# An antibody Fv against human ARHGAP6

The starting design is an antibody Fv that sits on human Rho GTPase-activating protein 6 (ARHGAP6) mainly through its heavy chain. Every structure and outcome here is a model's prediction, not an experimental result.

Target: LSLNPIYRQVPRLVDSCCQHLEKHGLQTVGIFRVGSSKKRVRQLREEFDRGIDVSLEEEHSVHDVAALLKEFLRDMPDPLLTRELYTAFINTLLLEPEEQLGTLQLLIYLLPPCNCDTLHRLLQFLSIVARHADDNISKDGQEVTGNKMTSLNLATIFGPNLLHKQKSSDKEFSVQSSARAEESTAIIAVVQKMIENYEALF

Starting design: VH: EVQLVQSGAEVKKPGESLKISCKGSGYSFTNYWIGWVRQMPGKGLEWMGIIYPGDSYTRYSPSFQGQVTISADKSISTAYLQWSSLKASDTAMYYCARHPYDEYSSYWFDYWGQGTLVTVSS VL: QSVLTQPPSVSGAPGQRVTISCTGSSSNIGAGYDVHWYQQLPGTAPKLLIYGNSNRPSGVPDRFSGSKSGTSASLAITGLQSEDEADYYCQSYDSSLSAYVFGGGTKLTVL

Modelled complex:
């Protein structure tokens, strides 16, 4: 059974963070919503930026690794989903529901190959996190606390990091407050749909 | 101007239900956390829990898990704290407070509501 | 007992300097989580005084200052004034409880 090959154009930082969190963070309540050490995260980021062979181990805090992943995505010169396709992604919500997934597939295909591979890896990871959101009972009869991070929660956090316009001037900031709130809602809905439908999109 | 306006004081009997409110204005309600803080008479501040109204993500202090329900209605910019069955020990002042989102550090409560006094006695 | 420990009271005369300590552990302040401070004047809601260990929000006089070292934090108030008479609370995050935590509070009396 093979759905897709492992993508090869994924930044090492992204793949390393996802692997570490898949191994150590799936049962961490509020993963991505608990603060981290800014100093430790910047140190890890600098190590990855220098090309040092960084190995994320059990002693690295899941909250630091989560913050590192978010920071990397936010700091990309062009958002992962690209400024060019911003309006196209947002406007998929205006289509009939049955057309939305097919259109998202097309837009993902239009991304640069590195962006597409990275998005694939990220959505795979986020879908796994979302599947561990709810409390569960292990085979031993023990309660296993879920991480409490639904696909909507994850989209709320990651949406603005993956799909955004350039920052407006300070003068325009307050005048556009309600428009930005609606814009954030649309971004979140698009990314939520991608997380929930990950397997259909790739 | 950022404001958090809470519902008025309540006098209740043990076993009764209660839902108190906190209405935010002057900011984008769905982009900030709302926390609830209890202050028992003559005592300090106790964090009860928080909600992110944008996606309804809710967290409770271990001391309050299962004791109260925190919710929000973003269409009217209002957060709620709710008991299904009040106890006399629930007599306290209850504050709502807003805090910003930040991925690197513990969050601070930058604006507070005026408080809602809840008195539970027979 | 509170997760963050504060002295129950401190006092000072007008114009003097007082400090209020906030002692935590390796699961909160010692894990690198920031400390915030709130002032609660008698009969009023708490008000943010210091955030992020040492930052003052707009409108808070510079005679209020905060610092953090190791597992402890400190609020300093210089030029003490009668209107500073209030309860003061520190606050942080505790990773073992997965919870925001307040200190027990310190009543400041201005003599």
């Amino acid at each position: 059974l093979s759905l897709n090959p492992i993508y090869r154009q994924v930044p090492r930082l992204v793949d390393s963070c996802c692997q570490h969190l898949e191994k150590h963070g799936l049962q961490t309540v509020g993963i991505f919503r608990v603060g981290s050490s800014k100093k430790r995260v910047r140190q890890l980021r600098e190590e990855f930026d220098r090309g040092i062979d960084v190995s994320l181990e059990e002693e690295h805090s899941v909250h630091d690794v989560a913050a590192l992943l978010k920071e990397f995505l936010r700091d990309m010169p062009d958002p992962l989903l690209t400024r060019e396709l911003y309006t196209a992604f947002i406007n998929t919500l205006l289509l009939e529901p049955e057309e939305q997934l097919g259109t998202l597939q097309l837009l993902i295909y239009l991304l640069p190959p590195c962006n597409c591979d990275t998005l694939h890896r990220l959505l795979q990871f986020l879908s796994i996190v979302a599947r561990h959101a709810d409390d569960n009972i292990s085979k031993d009869g023990q309660e296993v606390t879920g991480n409490k991070m639904t696909s909507l929660n994850l989209a709320t956090i990651f949406g603005p990091n993956l799909l955004h316009k350039q920052k407006s001037s300070d003068k325009e900031f307050s005048v556009q407050s309600s428009a930005r709130a609606e814009e954030s809602t649309a971004i979140i809905a698009v990314v939520q749909k991608m997380i929930e439908n990950y397997e259909a999109l790739f | 101007e950022v404001q958090l306006v809470q519902s008025g004081a309540e006098v209740k009997k043990p076993g009764e239900s209660l839902k108190i409110s906190c209405k935010g204005s002057g900011y984008s309600f769905t982009n900030y956390w709302i926390g609830w803080v209890r202050q028992m008479p003559g005592k300090g501040l106790e964090w009860m829990g928080i909600i992110y109204p944008g996606d309804s993500y809710t967290r409770y202090s271990p001391s309050f898990q299962g004791q109260v329900t925190i919710s929000a209605d973003k269409s009217i910019s209002t957060a709620y704290l709710q008991w299904s069955s009040l106890k006399a020990s629930d007599t306290a002042m209850y504050y709502c407070a807003r805090h910003p989102y930040d991925e690197y550090s513990s969050y601070w409560f930058d604006y507070w509501g005026q408080g809602t006094l809840v008195t539970v006695s027979s | 007992q509170s997760v963050l420990t504060q002295p129950p009271s401190v006092s000072g005369a007008p114009g003097q300097r007082v400090t209020i300590s906030c002692t935590g552990s390796s699961s909160n302040i010692g894990a690198g989580y920031d400390v915030h401070w709130y002032q609660q004047l008698p009969g009023t809601a708490p008000k943010l005084l210091i955030y992020g260990n040492s930052n003052r929000p707009s409108g808070v006089p510079d005679r209020f200052s905060g610092s953090k070292s190791g597992t402890s934090a400190s609020l300093a108030i210089t030029g003490l004034q009668s209107e500073d008479e209030a309860d003061y609370y520190c606050q942080s995050y505790d990773s073992s409880l997965s919870a925001y935590v307040f200190g027990g509070g310190t009543k400041l009396t201005v003599l």

Numbering is sequential along each chain, and antibody residues are marked heavy or light.

Heavy W33, Y52 and Y57 surround target R33, while heavy D55 forms a salt bridge with it. In CDR-H3, heavy E103 and Y104 hydrogen-bond to target S36, backbone to backbone, and reach the target helix carrying K70, E71 and R74. Light Y93 rests against target V34.

## CDR-H3 and the helix around target E71

The first variant changes E to H at heavy position 103 and Y to S at 104, which is predicted to weaken binding greatly. The original side chains engage target E71 and R74, but the variant cannot be placed reliably, so their loss is only a plausible cause.

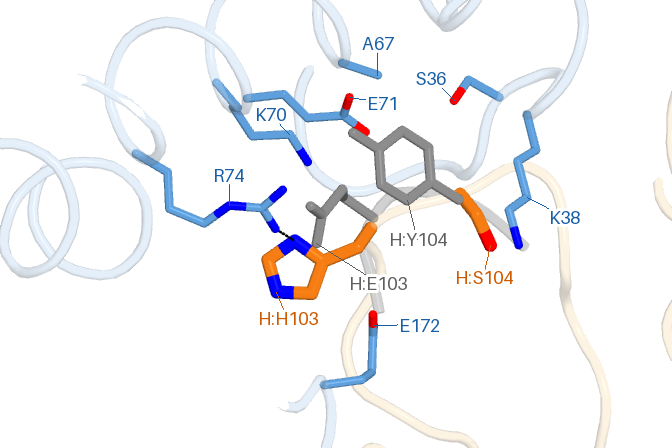
Heavy E103 to H and Y104 to S near target S36, E71 and R74, with old side chains gray, new ones orange and target residues blue. Only one of the repeated predictions is pictured each time, with dashes for its possible hydrogen bonds; the text follows the consensus of the predictions, so the two can differ.

H to T at heavy position 99, with Y to W at 104, is expected to enhance affinity slightly. The tryptophan stays against target K38 and V41, trading hydrogen bonds to E71 and R74 for packing against E71. Heavy position 99 makes no lasting contact either way. Either mutation could be responsible, and both enter the current lead.

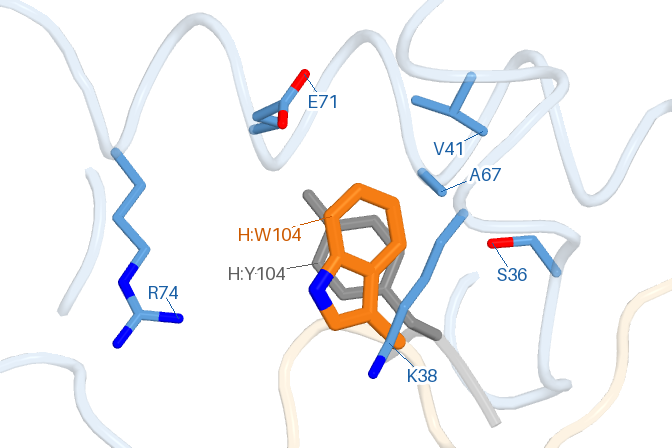
Heavy Y104 to W among target K38, V41 and E71.

With W to H at heavy position 104 and W to D at 108, the modelled interaction gets slightly weaker. Histidine keeps target K38 and V41 and reaches F173, but loses E71 and the backbone pairing with S36. The smaller ring may fill this site less well, though heavy position 108 could act indirectly.

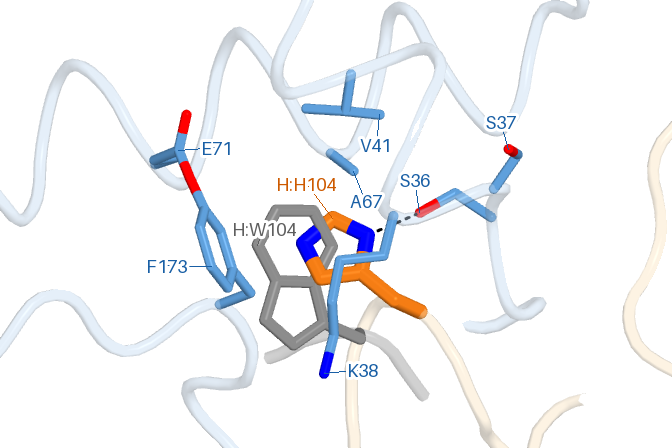
Heavy W104 to H near target K38, E71 and F173.

Changing D to S at heavy position 102, W to Y at 104 and S to E at 105 is predicted to be deleterious. This tyrosine leaves target S36, K38 and V41 for A67 and R74, and the glutamate only grazes target V34, where serine had packed. The combination may seat the loop poorly.

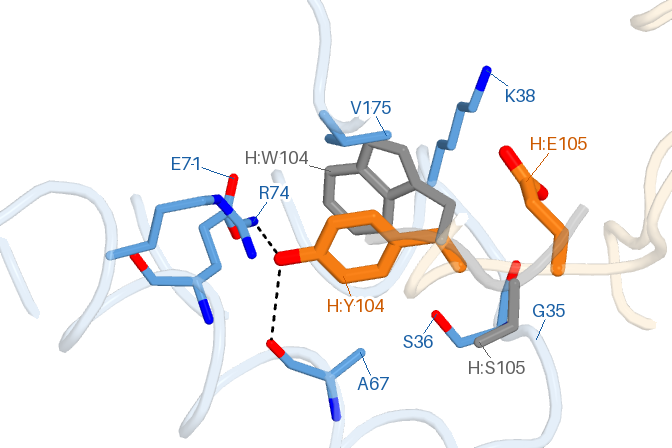
Heavy W104 to Y and S105 to E near target S36, A67 and R74.

The next variant combines W to Y at heavy positions 104 and 108 with S to D at light position 95, and is expected to reduce affinity. Heavy Y104 hydrogen-bonds to target E71 and R74, and light D95 pairs with target R40. The lost backbone bond to target S36, or an indirect effect of heavy Y108, may outweigh these gains.

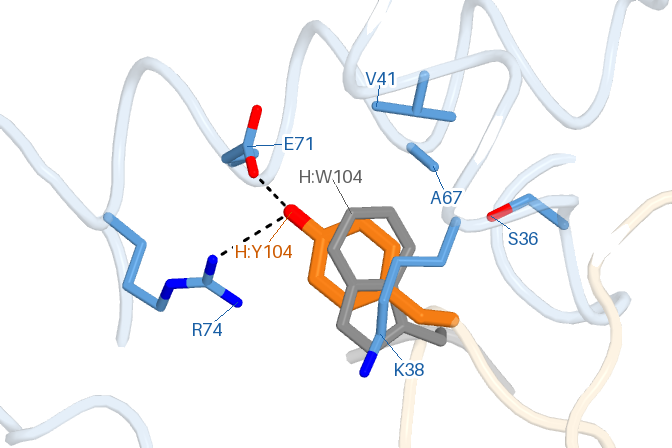
Heavy W104 to Y beside target S36, E71 and R74.

Pairing I to Y at heavy position 50 with W to Y at 104 is predicted to strengthen binding, and both are carried forward. Heavy Y50 just brushes target R33. Heavy Y104 lies against target S37, K38 and V41 and hydrogen-bonds to E71, suiting a site with both aliphatic surface and a carboxylate. Its mixed results suggest that context matters.

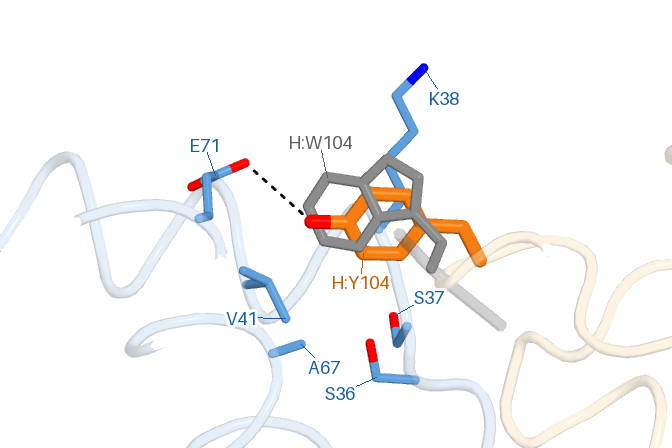
Heavy W104 to Y among target S37, K38, V41 and E71.

## The loop around target S36 and its surroundings

Y back to I at heavy position 50, with S to N at 106, is predicted to boost binding slightly, giving a new current lead. Serine only skimmed target G35, whereas the longer asparagine hydrogen-bonds to the target S36 backbone. That may offset the loss of heavy Y107's bond to the target R33 backbone.

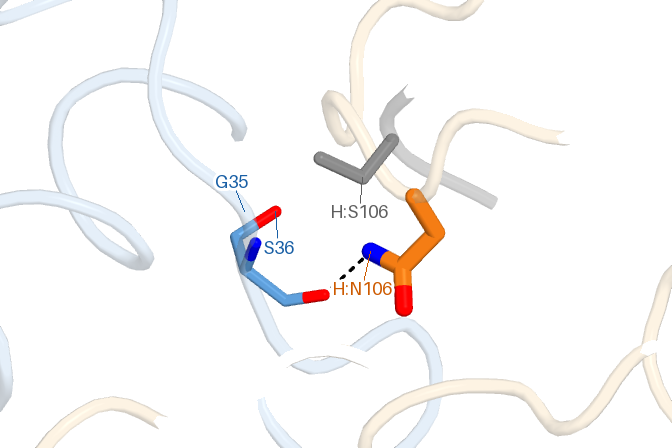
Heavy S106 to N beside target G35 and S36.

On its own, N to T at heavy position 106 is predicted to be neutral, and asparagine stays. The bond to target S36 disappears, while heavy S28 and N31 gain bonds to target Q176, perhaps in compensation.

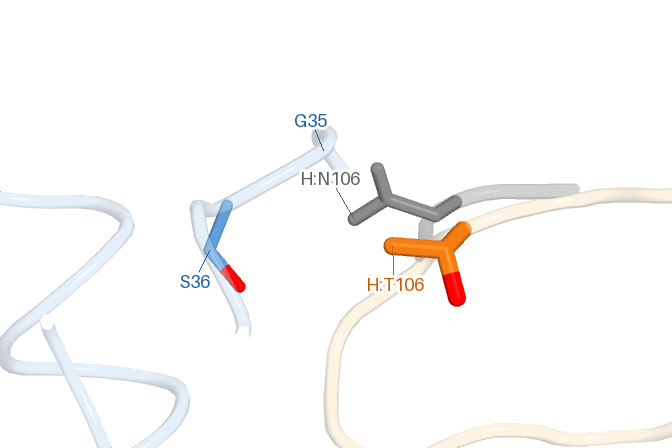
Heavy N106 to T beside target G35 and S36.

Another variant carries Y to N at heavy position 52, Y to Q at 57, S to Q at 105 and D to E at light position 34. The modelled interaction gets much weaker, and no reliable placement emerges. The tyrosines had covered target R33, K148, M149 and T156, the serine met V34, and the aspartate paired with K38. Lost aromatic packing is a reasonable suspect, although no mutation is isolated.

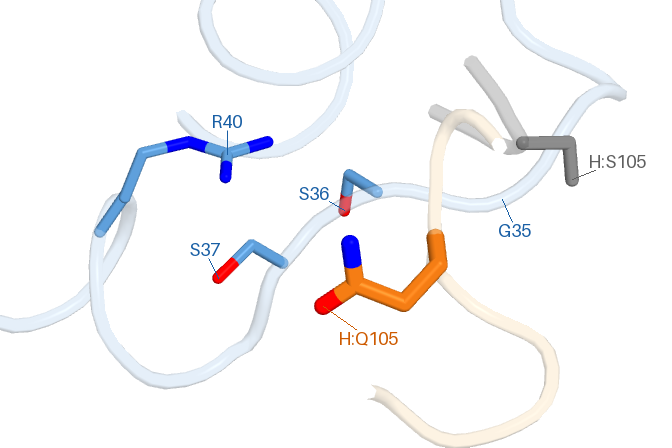
Heavy S105 to Q near target G35, S36 and R40, with the old binder superposed on the new pose.

D to E at heavy position 102, together with N to S at 106, is predicted to diminish binding. The acid's faint contact moves from target K38 to Q176, and the Fv shifts. Heavy positions 104 and 106 both lose hydrogen bonds to target S36, which new bonds elsewhere apparently fail to replace.

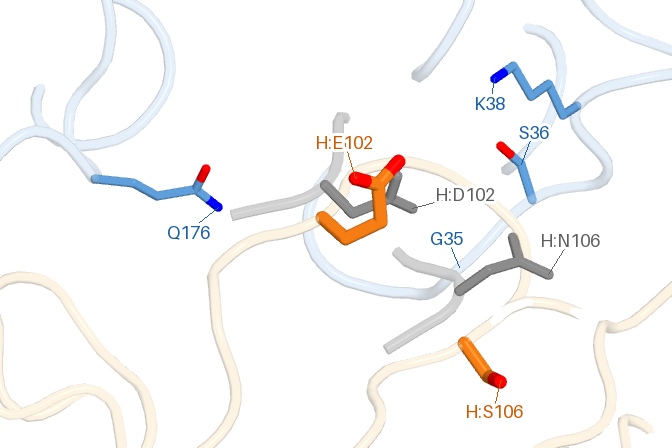
Heavy D102 to E and N106 to S near target S36, K38 and Q176.

Combining N to S at heavy position 106, W to A at 108 and Y to I at 111 is expected to reduce affinity sharply. The asparagine's bond to target S36 goes and the Fv moves. Neither aromatic residue had steadily touched the target, so they may support the shape of CDR-H3 instead.

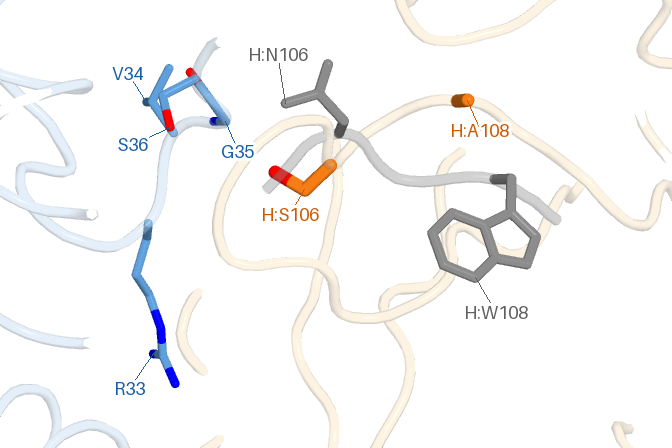
Heavy N106 to S and W108 to A, with target R33 through S36.

S to D at heavy position 56, P to S at 100, N to S at 106 and S to D at light position 95 are together predicted to be beneficial. All join the current lead. Of the new residues, only light D95 reaches the target, faintly, at R40. The Fv resettles, however: heavy D102 pairs with target K38, heavy R59 meets target V34, and heavy Y107 regains the target R33 backbone. The benefit seems indirect, and comes despite losing the asparagine's bond.

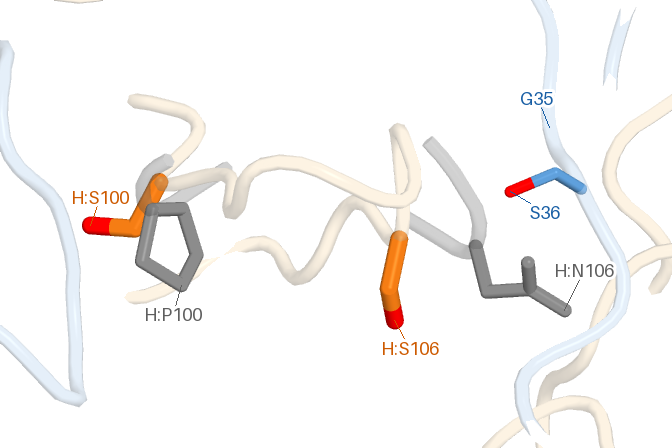
Heavy P100 to S and N106 to S, with target G35 and S36.

## Target K70 and the edges of the interface

With D to S at heavy position 56, Y to W at 101 and S to E at 105, predicted binding is essentially unchanged, and the current lead stands. The tryptophan lies against target S177, S178 and A181. The glutamate runs along target F32 to V34 and forms a salt bridge with K70. Losses elsewhere, including heavy D102's bridge to target K38, may cancel these gains.

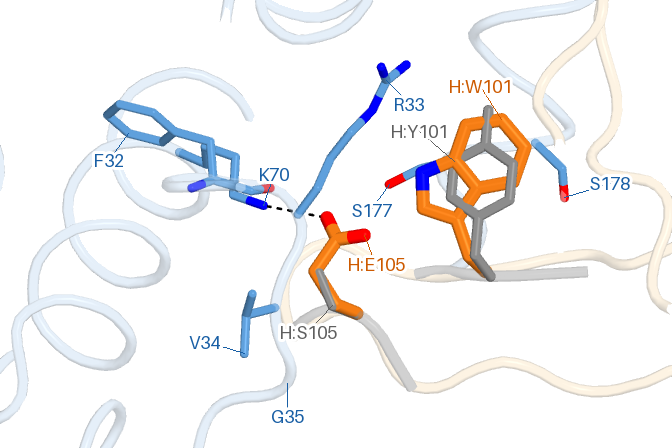
Heavy Y101 to W and S105 to E near target V34, K70 and S177.

D to S at heavy position 56 plus G to D at light position 52 is predicted to be strongly deleterious. The Fv shifts, but neither position holds a target contact that explains why. Since the previous variant tolerated heavy S56, suspicion falls on putting a charged side chain where glycine stood.

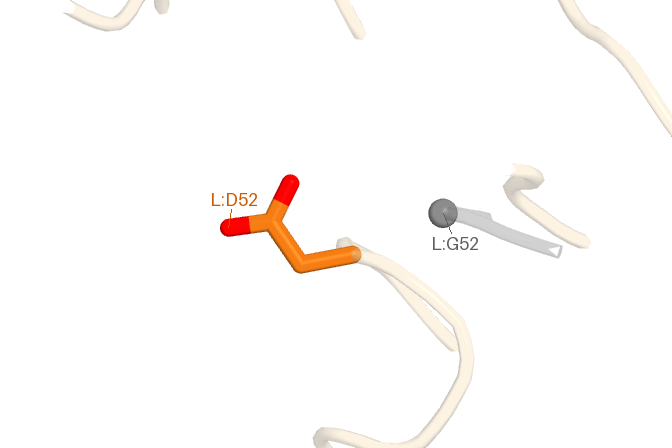
Light G52 to D, with no target residue near enough to draw.

Changing N to D at heavy position 31, D to S at 56 and S to E at 105 is expected to leave affinity about the same, and is not kept. Either residue at heavy position 31 rests on target A181. Heavy E105 again pairs with target K70, possibly offset by lost hydrogen bonds from heavy Y104 and Y107 to target S36 and R33.

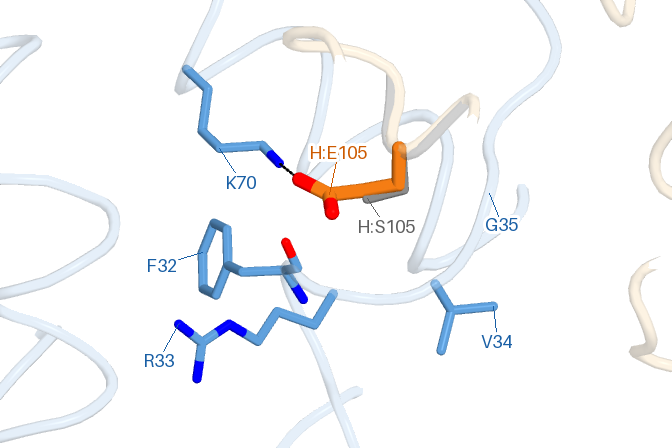
Heavy S105 to E beside target F32, R33, V34 and K70.

The modelled interaction is next compared for D to S at heavy position 56, S to E at 105, S to H at 106 and S to Y at light position 98. It gets stronger, and this variant becomes the current lead. Alongside the glutamate's bridge to target K70, histidine hydrogen-bonds to the target S36 backbone and leans on K38. Light Y98 grazes target V34 and H63, and light G32 gains a backbone bond to target K38. Heavy S56 and E105 also occur in neutral variants, so the histidine, the tyrosine or both probably contribute.

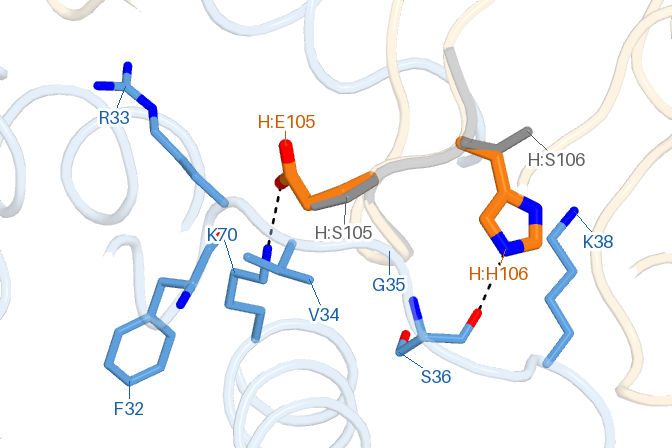
Heavy S105 to E and S106 to H near target S36, K38 and K70.

N to T at heavy position 31, Y to H at 32 and E to L at 103 are predicted to strengthen binding slightly, and are kept. Leucine gives up the salt bridge to target R74 but still lies against K70, E71 and R74, presumably along their aliphatic stems. Heavy positions 31 and 32 lose their contacts around target E182, so the contacts do not readily explain the gain.

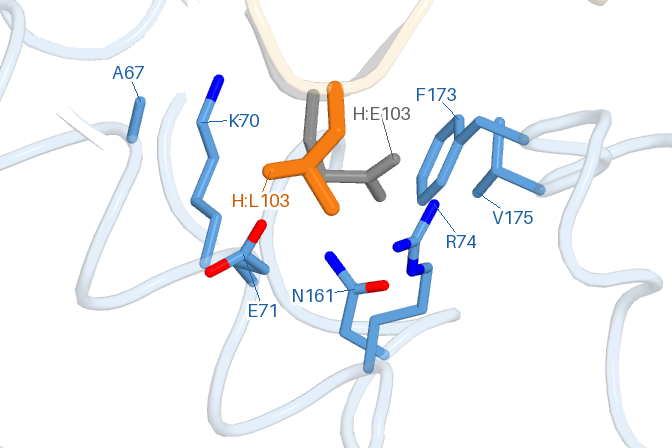
Heavy E103 to L against target K70, E71 and R74.

## The whole interface

This last variant is the best overall, and is predicted to bind far more strongly than the start, with a confidently modelled interface. It carries heavy T31, H32, T99, S100, L103, E105 and H106, plus light D95 and Y98.

Final design: VH: EVQLVQSGAEVKKPGESLKISCKGSGYSFTTHWIGWVRQMPGKGLEWMGIIYPGDSYTRYSPSFQGQVTISADKSISTAYLQWSSLKASDTAMYYCARTSYDLYEHYWFDYWGQGTLVTVSS VL: QSVLTQPPSVSGAPGQRVTISCTGSSSNIGAGYDVHWYQQLPGTAPKLLIYGNSNRPSGVPDRFSGSKSGTSASLAITGLQSEDEADYYCQSYDDSLYAYVFGGGTKLTVL

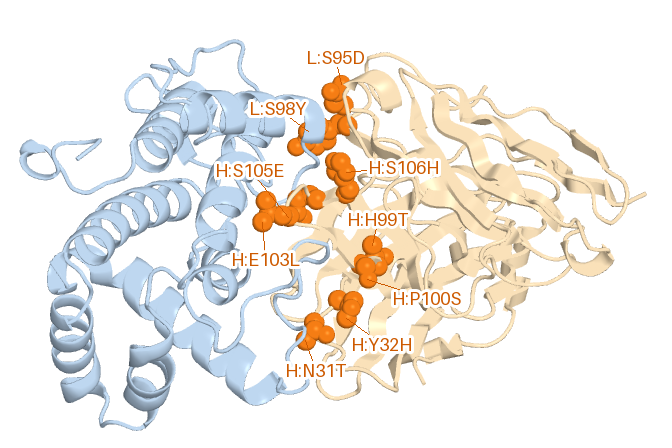
The final complex, with the target pale blue, the binder pale orange and side chains that differ from the start as orange spheres.

The predictions favor a binder that surrounds target R33 with aromatics and an acid, here heavy W33, Y57 and D55, with heavy Y52 on nearby target T156. They favor hydrogen bonds to the target S36 backbone, supplied by heavy Y104 and H106, and a large aromatic at heavy position 104 against target K38 and V41.

Acids suit the target's basic residues in the final model: heavy D102 and light D34 for K38, light D95 for R40, and heavy E105 for K70. An added salt bridge does not guarantee a predicted gain, however, and leucine serves at heavy position 103 beside target R74.

Judging from combined mutations, the predictions disfavor stripping the rings from heavy positions 52, 57 and 104, shrinking heavy W108 and Y111 even though they lie off the interface, and placing an acid at light position 52.